# Side-chain changes in a nanobody modelled against a cupin domain

A tryptophan set in a loop, followed directly by a glycine and a glutamine, marked the site studied here on a cupin domain-containing protein from the Terrabacteria group. All structures and binding effects below were predicted by computation, with no input from experiment.

Target sequence: MFPVGNPNVAYEKYFTGRTFLAPLTSGQSMGVANVTFIDGAHTFWHIHHGTCQILVAESGSGYVQIWGQEPVELIPGVVFTVPEGVKHWHGAAPGKMMQHLSIMQSNSEVSTEWLEPVDAKFFESLRK

Starting nanobody: QVQLQESGGGLVQAGGSLRLSCAASGSVSSLRVMTWYRQAPGKQREWVATMYSDGTATYASSVEGRFTLSRDNAKNTVYLQMNSLKPEDTAVYYCNLFQLYVQYWGQGTQVTVSS

Predicted complex (target, then binder):
């Protein structure tokens, strides 16, 4: 398993709940990080510019959702590519933990546009 | 399967306008997300604009205010109206359709903006 890393303080204002971030690469054109979501933690809706985002589900249970589409379960072994420029969110399912690798380009032209929180009532409806 | 056909590219002088079309055929979902990307010679492909299934659209900052997405759902077609074109808009423009975890790509259409 990959390291959990440190509390994700740099981005916590764009996440619901607690997450941890472990960068696994540095100084490369491709960035790989392990992200750990505790107790239903998840991102706000957002868009990556200058890169797609590949999510590789490692442990636990979670979701990724493209705006306007149904959520897709992230369970170990699922690989999901979010196209560049496409609004989405991801994280742990309600009451669950989840870990995934995040793979993106890492250069000065890459940025993240953070949008609104995921609607809490909708998120809770994903509880199994 | 889904197939995409782009059209509407060409040569235009700076300040001019073009309208690109991307027609989708085959097993097209009503929940599809359709995106335009562009690639200039020697550069990475970059995002231009996305049309979501609910009819909303988002735009890259470099084109916002000049480019407008619209769609005709009966024809499974999205349109990119490009106004106030600049030489830096010169690129091959690609249509992408994302549905059911799969991306489909068109062949691209060349847009050349002369100064």
């Amino acid at each position: 398993m990959f390291p959990v890393g440190n509390p994700n303080v740099a981005y916590e204002k764009y996440f619901t709940g607690r997450t941890f971030l472990a960068p696994l690469t540095s100084g490369q054109s491709m960035g790989v990080a392990n992200v750990t979501f505790i107790d239903g933690a998840h991102t706000f809706w957002h868009i990556h510019h200058g890169t797609c985002q590949i999510l590789v589900a490692e442990s636990g249970s979670g979701y990724v959702q493209i705006w306007g589409q149904e959520p897709v379960e992230l369970i170990p072994g699922v690989v999901f590519t979010v196209p560049e420029g496409v609004k989405h969110w991801h994280g742990a399912a309600p009451g669950k933990m989840m870990q995934h690798l995040s793979i993106m380009q890492s250069n000065s032209e890459v940025s993240t546009e953070w949008l609104e929180p995921v609607d809490a009532k909708f998120f809770e409806s994903l509880r199994k | 399967q889904v197939q995409l056909q782009e059209s509407g590219g060409g040569l235009v002088q700076a300040g001019g306008s073009l309208r690109l079309s991307c027609a989708a055929s085959g097993s097209v979902s009503s929940l599809r997300v359709m995106t335009w990307y562009r690639q200039a010679p020697g550069k990475q492909r970059e995002w231009v604009a996305t049309m979501y299934s609910d009819g909303t659209a988002t735009y890259a900052s470099s084109v916002e205010g000049r480019f407008t997405l619209s769609r005709d759902n009966a024809k499974n077609t999205v349109y990119l109206q490009m106004n106030s074109l600049k030489p830096e808009d010169t690129a091959v423009y690609y249509c992408n359709l994302f549905q059911l975890y799969v991306q489909y790509w068109g062949q691209g259409t060349q847009v050349t903006v002369s100064s």

Residues were numbered sequentially along each chain, without an antibody numbering scheme. The nanobody's CDR2 met the target's tryptophan, W67, while CDR1 lay against target Q69. CDR3 covered a largely hydrophobic patch formed by target I66, V72, F80 and P83, and framework residues gathered around target E84 and G85. Each mutant was made from, and compared with, the incumbent, the best design up to that point. Every change was in the nanobody.

## L31→S

L31, in CDR1, made a backbone hydrogen bond to target Q69. With serine in its place, the mutant ranked far worse, and no reliable binding pose emerged. Serine offers the same backbone groups, so the contact alone did not explain this; a longer side chain may have helped to shape the loop.

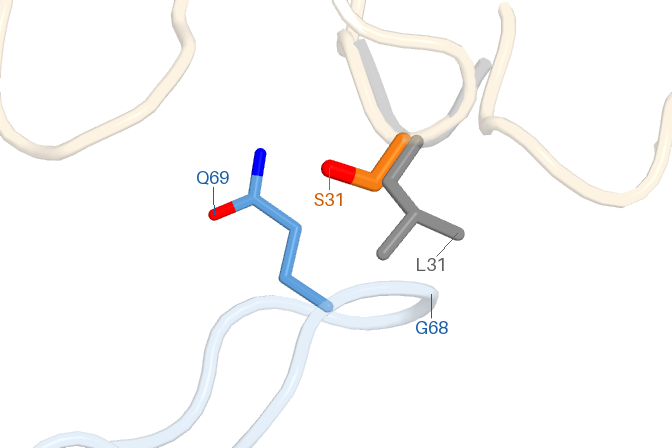
L31→S beside target G68 and Q69, with the old side chain in gray, the new one in orange and target residues in blue. These views use one predicted model apiece and draw its polar contacts as dashes; the text goes by what most predictions agree on, which may be fewer bonds.

## D54→W

D54 of CDR2 hydrogen-bonded to target W67. Replacing it with tryptophan was predicted to impair binding severely, and the nanobody could no longer be placed with confidence. A carboxylate can accept a hydrogen bond from an indole NH, whereas a second indole probably brought bulk without a suitable acceptor.

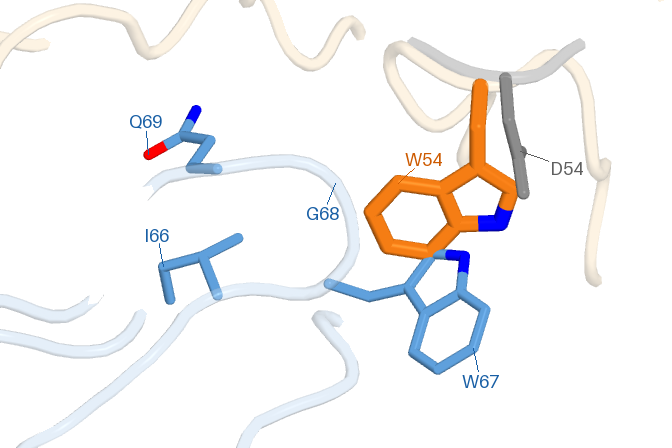
D54→W, overlaid on the incumbent's pose, near target I66, W67, G68 and Q69.

## Y52→F and Q99→P

Y52, in CDR2, rested against target W67 and K87 and hydrogen-bonded to the K87 backbone, while Q99 of CDR3 only grazed target Q69. Together the changes were expected to hurt greatly, leaving no dependable model of the complex. Either the missing hydroxyl or proline's restriction of the CDR3 backbone could have been responsible.

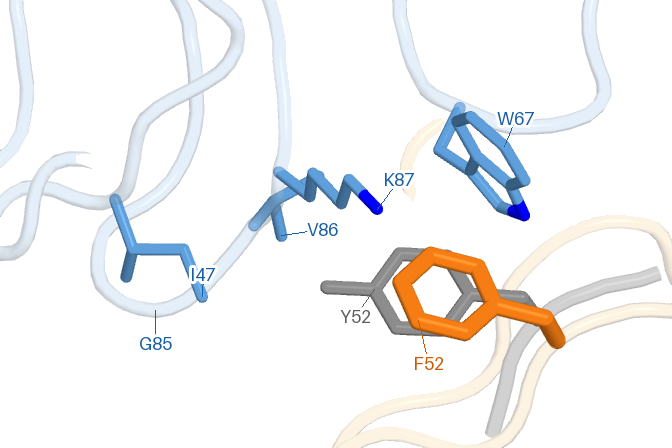
Y52→F among target W67, G85, V86 and K87.

## L31→K and R32→A

Both changes fell in CDR1, where L31 bonded through its backbone to target Q69 and R32 brushed the same residue. The mutant ranked better and became the incumbent. K31 kept the backbone bond and A32 the faint contact, so the contacts did not account for the gain. Lysine retained a long side chain and put a positive charge near target E70, which may have been favorable, but its effect could not be separated from removal of the arginine.

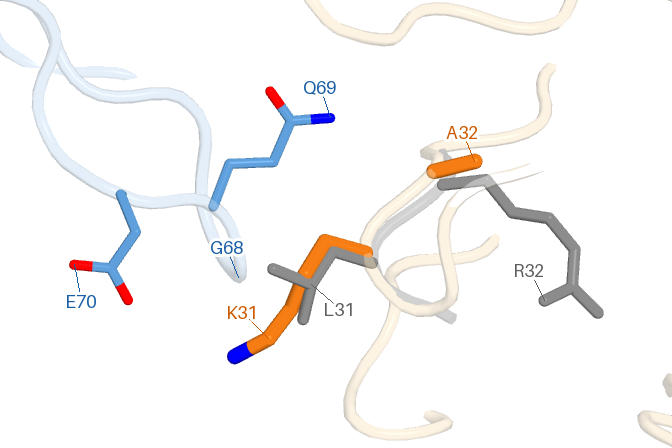
L31→K and R32→A beside target G68, Q69 and E70.

## S29→T and Y52→F

S29 of CDR1 had no lasting contact with the target, whereas Y52 engaged target W67 and K87. This combination ranked far below the incumbent and gave no convincing pose. Position 52 was the likelier cause because it lay in the interface, although threonine might have disturbed CDR1.

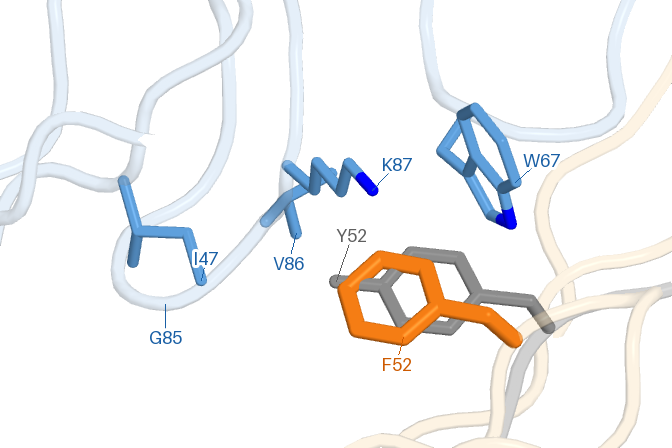
Y52→F near target I47, W67 and K87.

## Y52→F

Here the tyrosine that lay against target W67 and bonded to the backbone of target K87 was changed alone. The substitution was predicted to impair binding sharply, with no trustworthy pose remaining. Phenylalanine keeps the ring and lacks only the hydroxyl, so that group probably supplied the bond to K87 and fixed CDR2 in place. This change was sufficient to explain the results of the earlier pairs containing it.

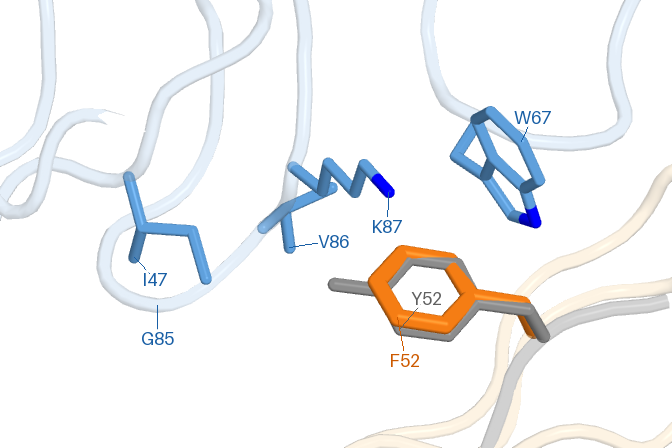
Y52→F alone, overlaid on the incumbent's pose, with target W67, V86 and K87.

## Y52→F and T56→S

The change at Y52, the partner of target W67 and K87, was combined with one at T56, a CDR2 residue that barely reached W67. The mutant ranked far worse, and its placement was uncertain. Removing a methyl group at the edge of the site evidently did not compensate for the lost hydroxyl.

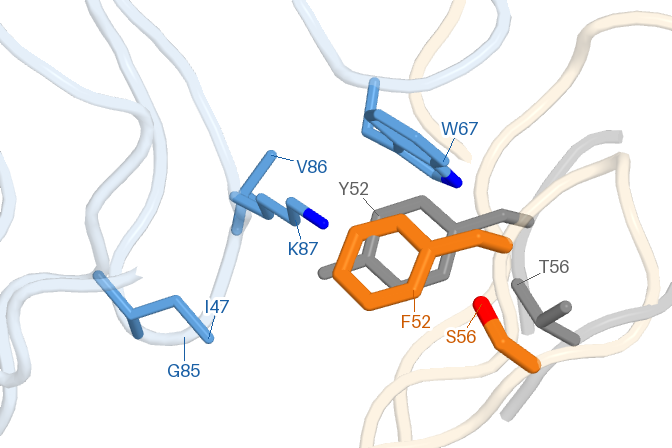
Y52→F and T56→S near target W67 and K87.

## T35→N and F98→V

T35 of CDR1 made only glancing contact with target V86. F98 of CDR3 nestled against target I66, F80 and P83, and its backbone bonded to target Q69. The pair was expected to hurt badly, and no credible pose was found. Valine was probably too short to fill the hydrophobic patch, though asparagine may also have contributed.

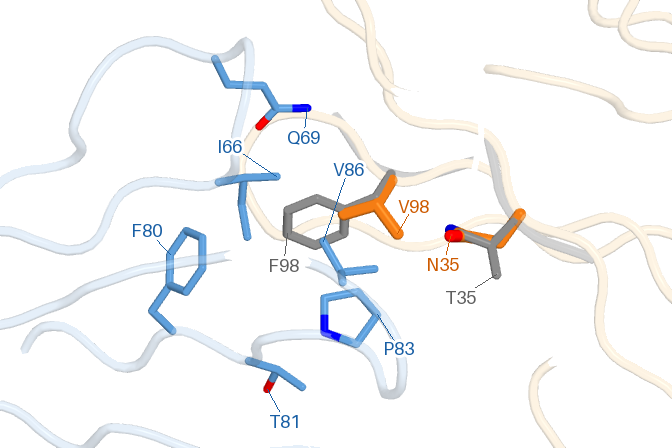
F98→V and T35→N, overlaid on the incumbent's pose, with target I66, F80, P83 and V86.

## K31→Y and Y52→F

K31 held the backbone bond to target Q69, and Y52 the bond to the backbone of target K87. Changing both was predicted to impair binding heavily, and the complex was not modelled reliably. Because Y52→F did the same alone, the mutant said little about tyrosine at position 31.

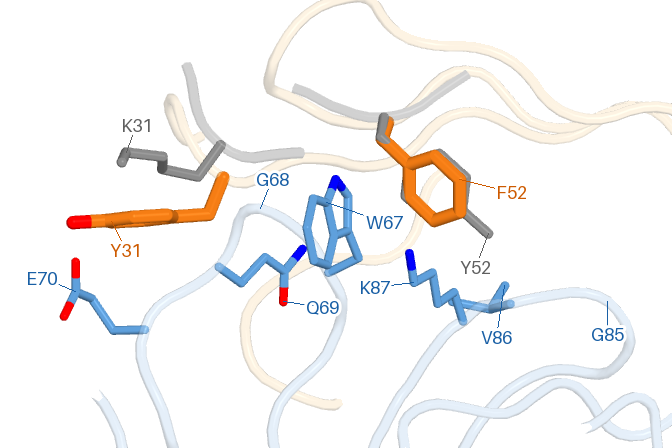
K31→Y and Y52→F, overlaid on the incumbent's pose, with target W67, Q69, E70 and K87.

## Y101→G

Y101, in CDR3, leaned on target V72 and F80. Removing its side chain was predicted to improve binding, and the mutant became the incumbent, retaining K31 and A32. G101 scarcely met target F80, so the gain did not come from more packing at this position. Glycine may have allowed CDR3 a less strained conformation, or relieved crowding beside the hydrophobic patch.

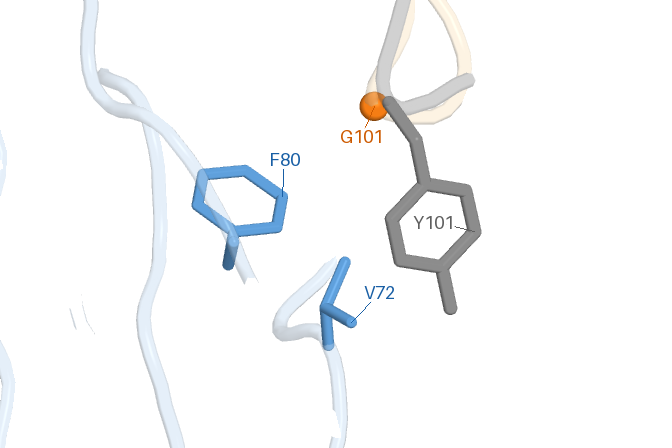
Y101→G opposite target V72 and F80.

## Y52→F and V102→G

Y52 still engaged target W67 and K87, while V102 of CDR3 made no consistent contact. The double mutant ranked far worse and lacked a well-defined pose. Loss of the hydroxyl was again an adequate explanation, which left the effect of a second glycine in CDR3 unknown.

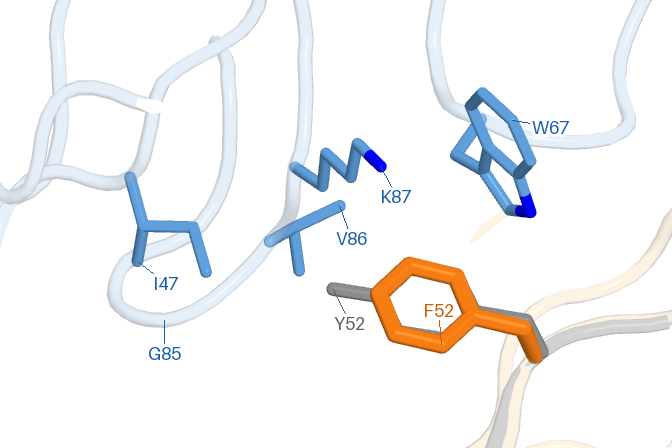
Y52→F, overlaid on the incumbent's pose, beside target W67, G85 and K87.

## Q103→I

Q103 of CDR3 lay against target P83. Isoleucine at this position was expected to hurt considerably. It still packed against P83, but a salt bridge that the incumbent formed between nanobody K31 and target E70 disappeared. The branched side chain may have shifted CDR3, and with it the seating of the nanobody, so that the cost appeared in another loop.

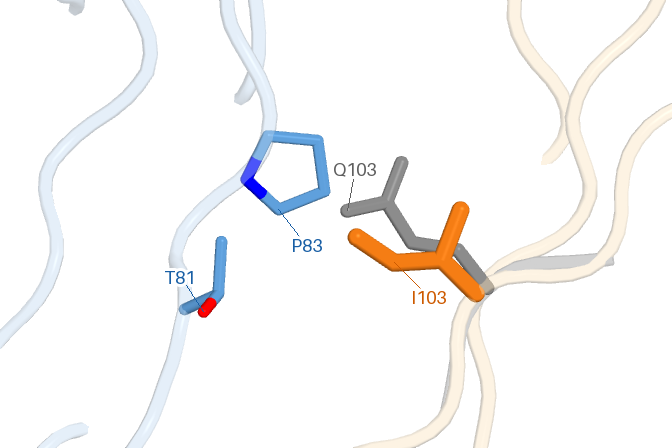
Q103→I next to target T81 and P83.

## Y52→R and D54→M

Both CDR2 residues contacted target W67, Y52 by packing and D54 by a hydrogen bond, and Y52 also held target K87. The mutant ranked far behind the incumbent, with no secure pose. Arginine would bring positive charge close to the target's lysine, and methionine is a poor hydrogen-bond acceptor, so either could have been at fault.

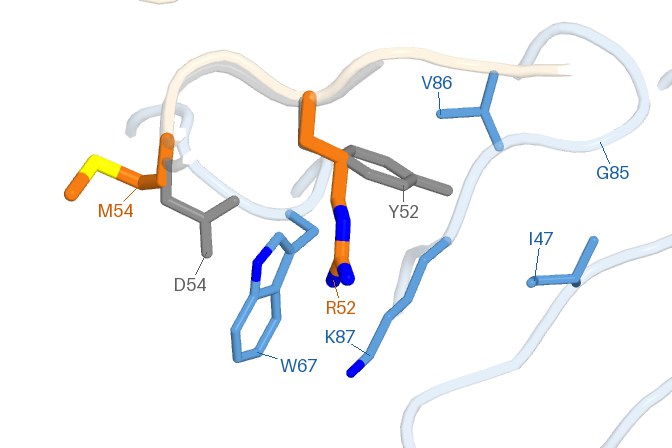
Y52→R and D54→M, overlaid on the incumbent's pose, near target W67 and K87.

## F98→M and G101→V

F98 filled the patch at target I66, F80 and P83, while G101 hardly reached F80. These changes were predicted to impair binding greatly. M98 nevertheless kept the phenylalanine's contacts, including the backbone bond to target Q69, and V101 packed against target V72 and F80. Nanobody Q103 gained a hydrogen bond to the backbone of target T81, but T50 of CDR2 lost its bond to the backbone of target G85. The exchange suggested a shifted interface, attributable to neither change alone.

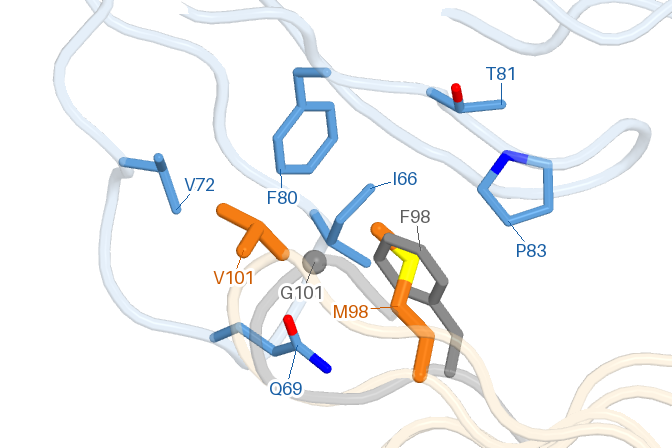
F98→M and G101→V against target I66, V72, F80 and P83.

## Y52→F and T56→S

This pair was applied again, now with glycine at position 101. Y52 retained its contacts with target W67 and K87, while T56 no longer made any steady contact. The mutant ranked far worse and yielded no reliable pose. The altered CDR3 had apparently not relieved the dependence on the tyrosine's hydroxyl.

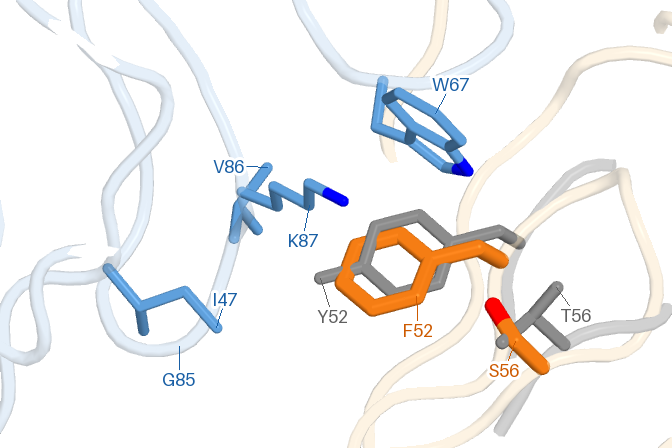
Y52→F and T56→S with target I47, W67 and K87.

## G101→Q and Q103→V

In CDR3, G101 skimmed target F80 and Q103 rested on target P83. The mutant ranked worse than the incumbent. Q101 restored packing against target V72 and F80, whereas V103 largely withdrew from P83. Renewed bulk at 101 and a short, branched residue at 103 were both plausible causes, in keeping with the earlier changes at each position.

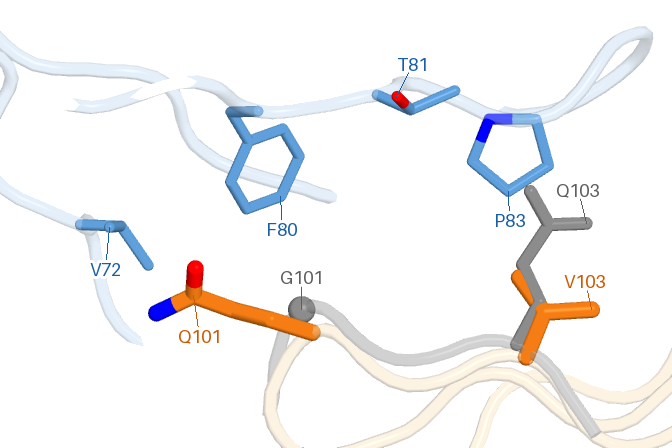
G101→Q and Q103→V facing target V72, F80 and P83.

## F98→W

F98 contacted target I66, F80 and P83 through its ring and target Q69 through its backbone. Enlarging it to tryptophan was expected to hurt substantially. W98 still covered the patch and now packed against Q69, but the backbone hydrogen bond to that residue was gone. Framework W47 gained a bond to the backbone of target G85. The larger ring probably displaced the CDR3 backbone, a cost that the added contacts did not repay.

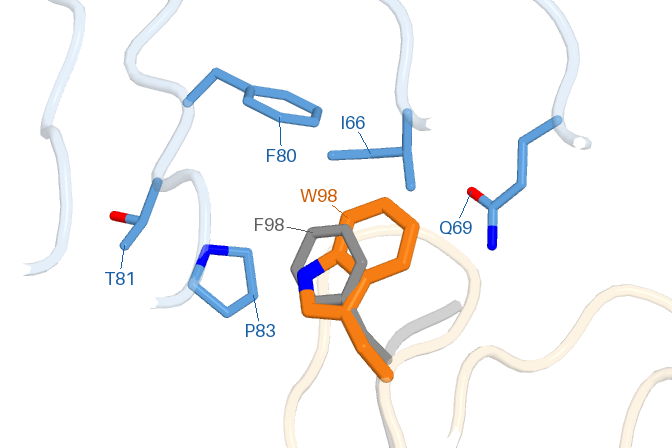
F98→W among target I66, Q69, F80 and P83.

## The resulting design

The best design carried L31→K, R32→A and Y101→G. It ranked far better than the starting nanobody, and its interface was predicted with confidence.

Final sequence: QVQLQESGGGLVQAGGSLRLSCAASGSVSSKAVMTWYRQAPGKQREWVATMYSDGTATYASSVEGRFTLSRDNAKNTVYLQMNSLKPEDTAVYYCNLFQLGVQYWGQGTQVTVSS

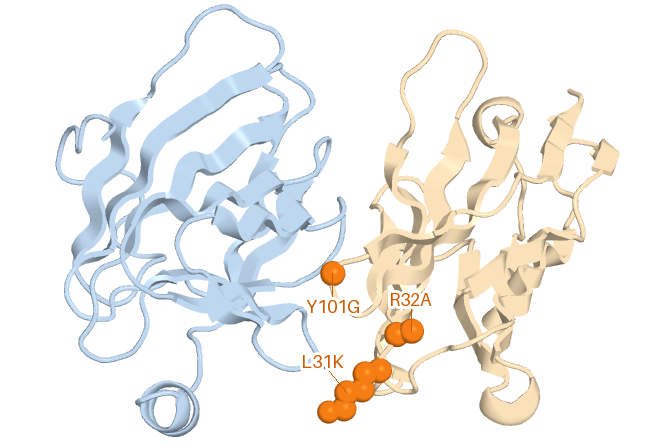
The whole final complex, with the target in pale blue, the nanobody in pale orange and the side chains that differ from the start as orange spheres.

## What the predictions favored

The predictions favored a CDR2 with tyrosine at 52, packing on target W67 and bonding to the backbone of target K87, and aspartate at 54 as a hydrogen-bond partner for W67. In CDR3 they favored phenylalanine at 98, which fitted target I66, F80 and P83 while keeping its backbone bonded to target Q69. Glycine was preferred at 101, and an unbranched glutamine at 103 beside target P83. In CDR1, lysine at 31, introduced together with alanine at 32, kept the backbone bond to Q69 and formed a salt bridge with target E70.

Nanobody V33, Y37, Q44, W47, T50 and S53 completed the modelled interface, largely through hydrogen bonds and packing at the target's loops, but were never varied. The changes to avoid, on these predictions, were removing the hydroxyl at 52, placing serine at 31, introducing tryptophan at 54 or 98, and putting isoleucine at 103. Smaller residues at 98 and renewed bulk at 101 also fared poorly, although they were tested only alongside other changes.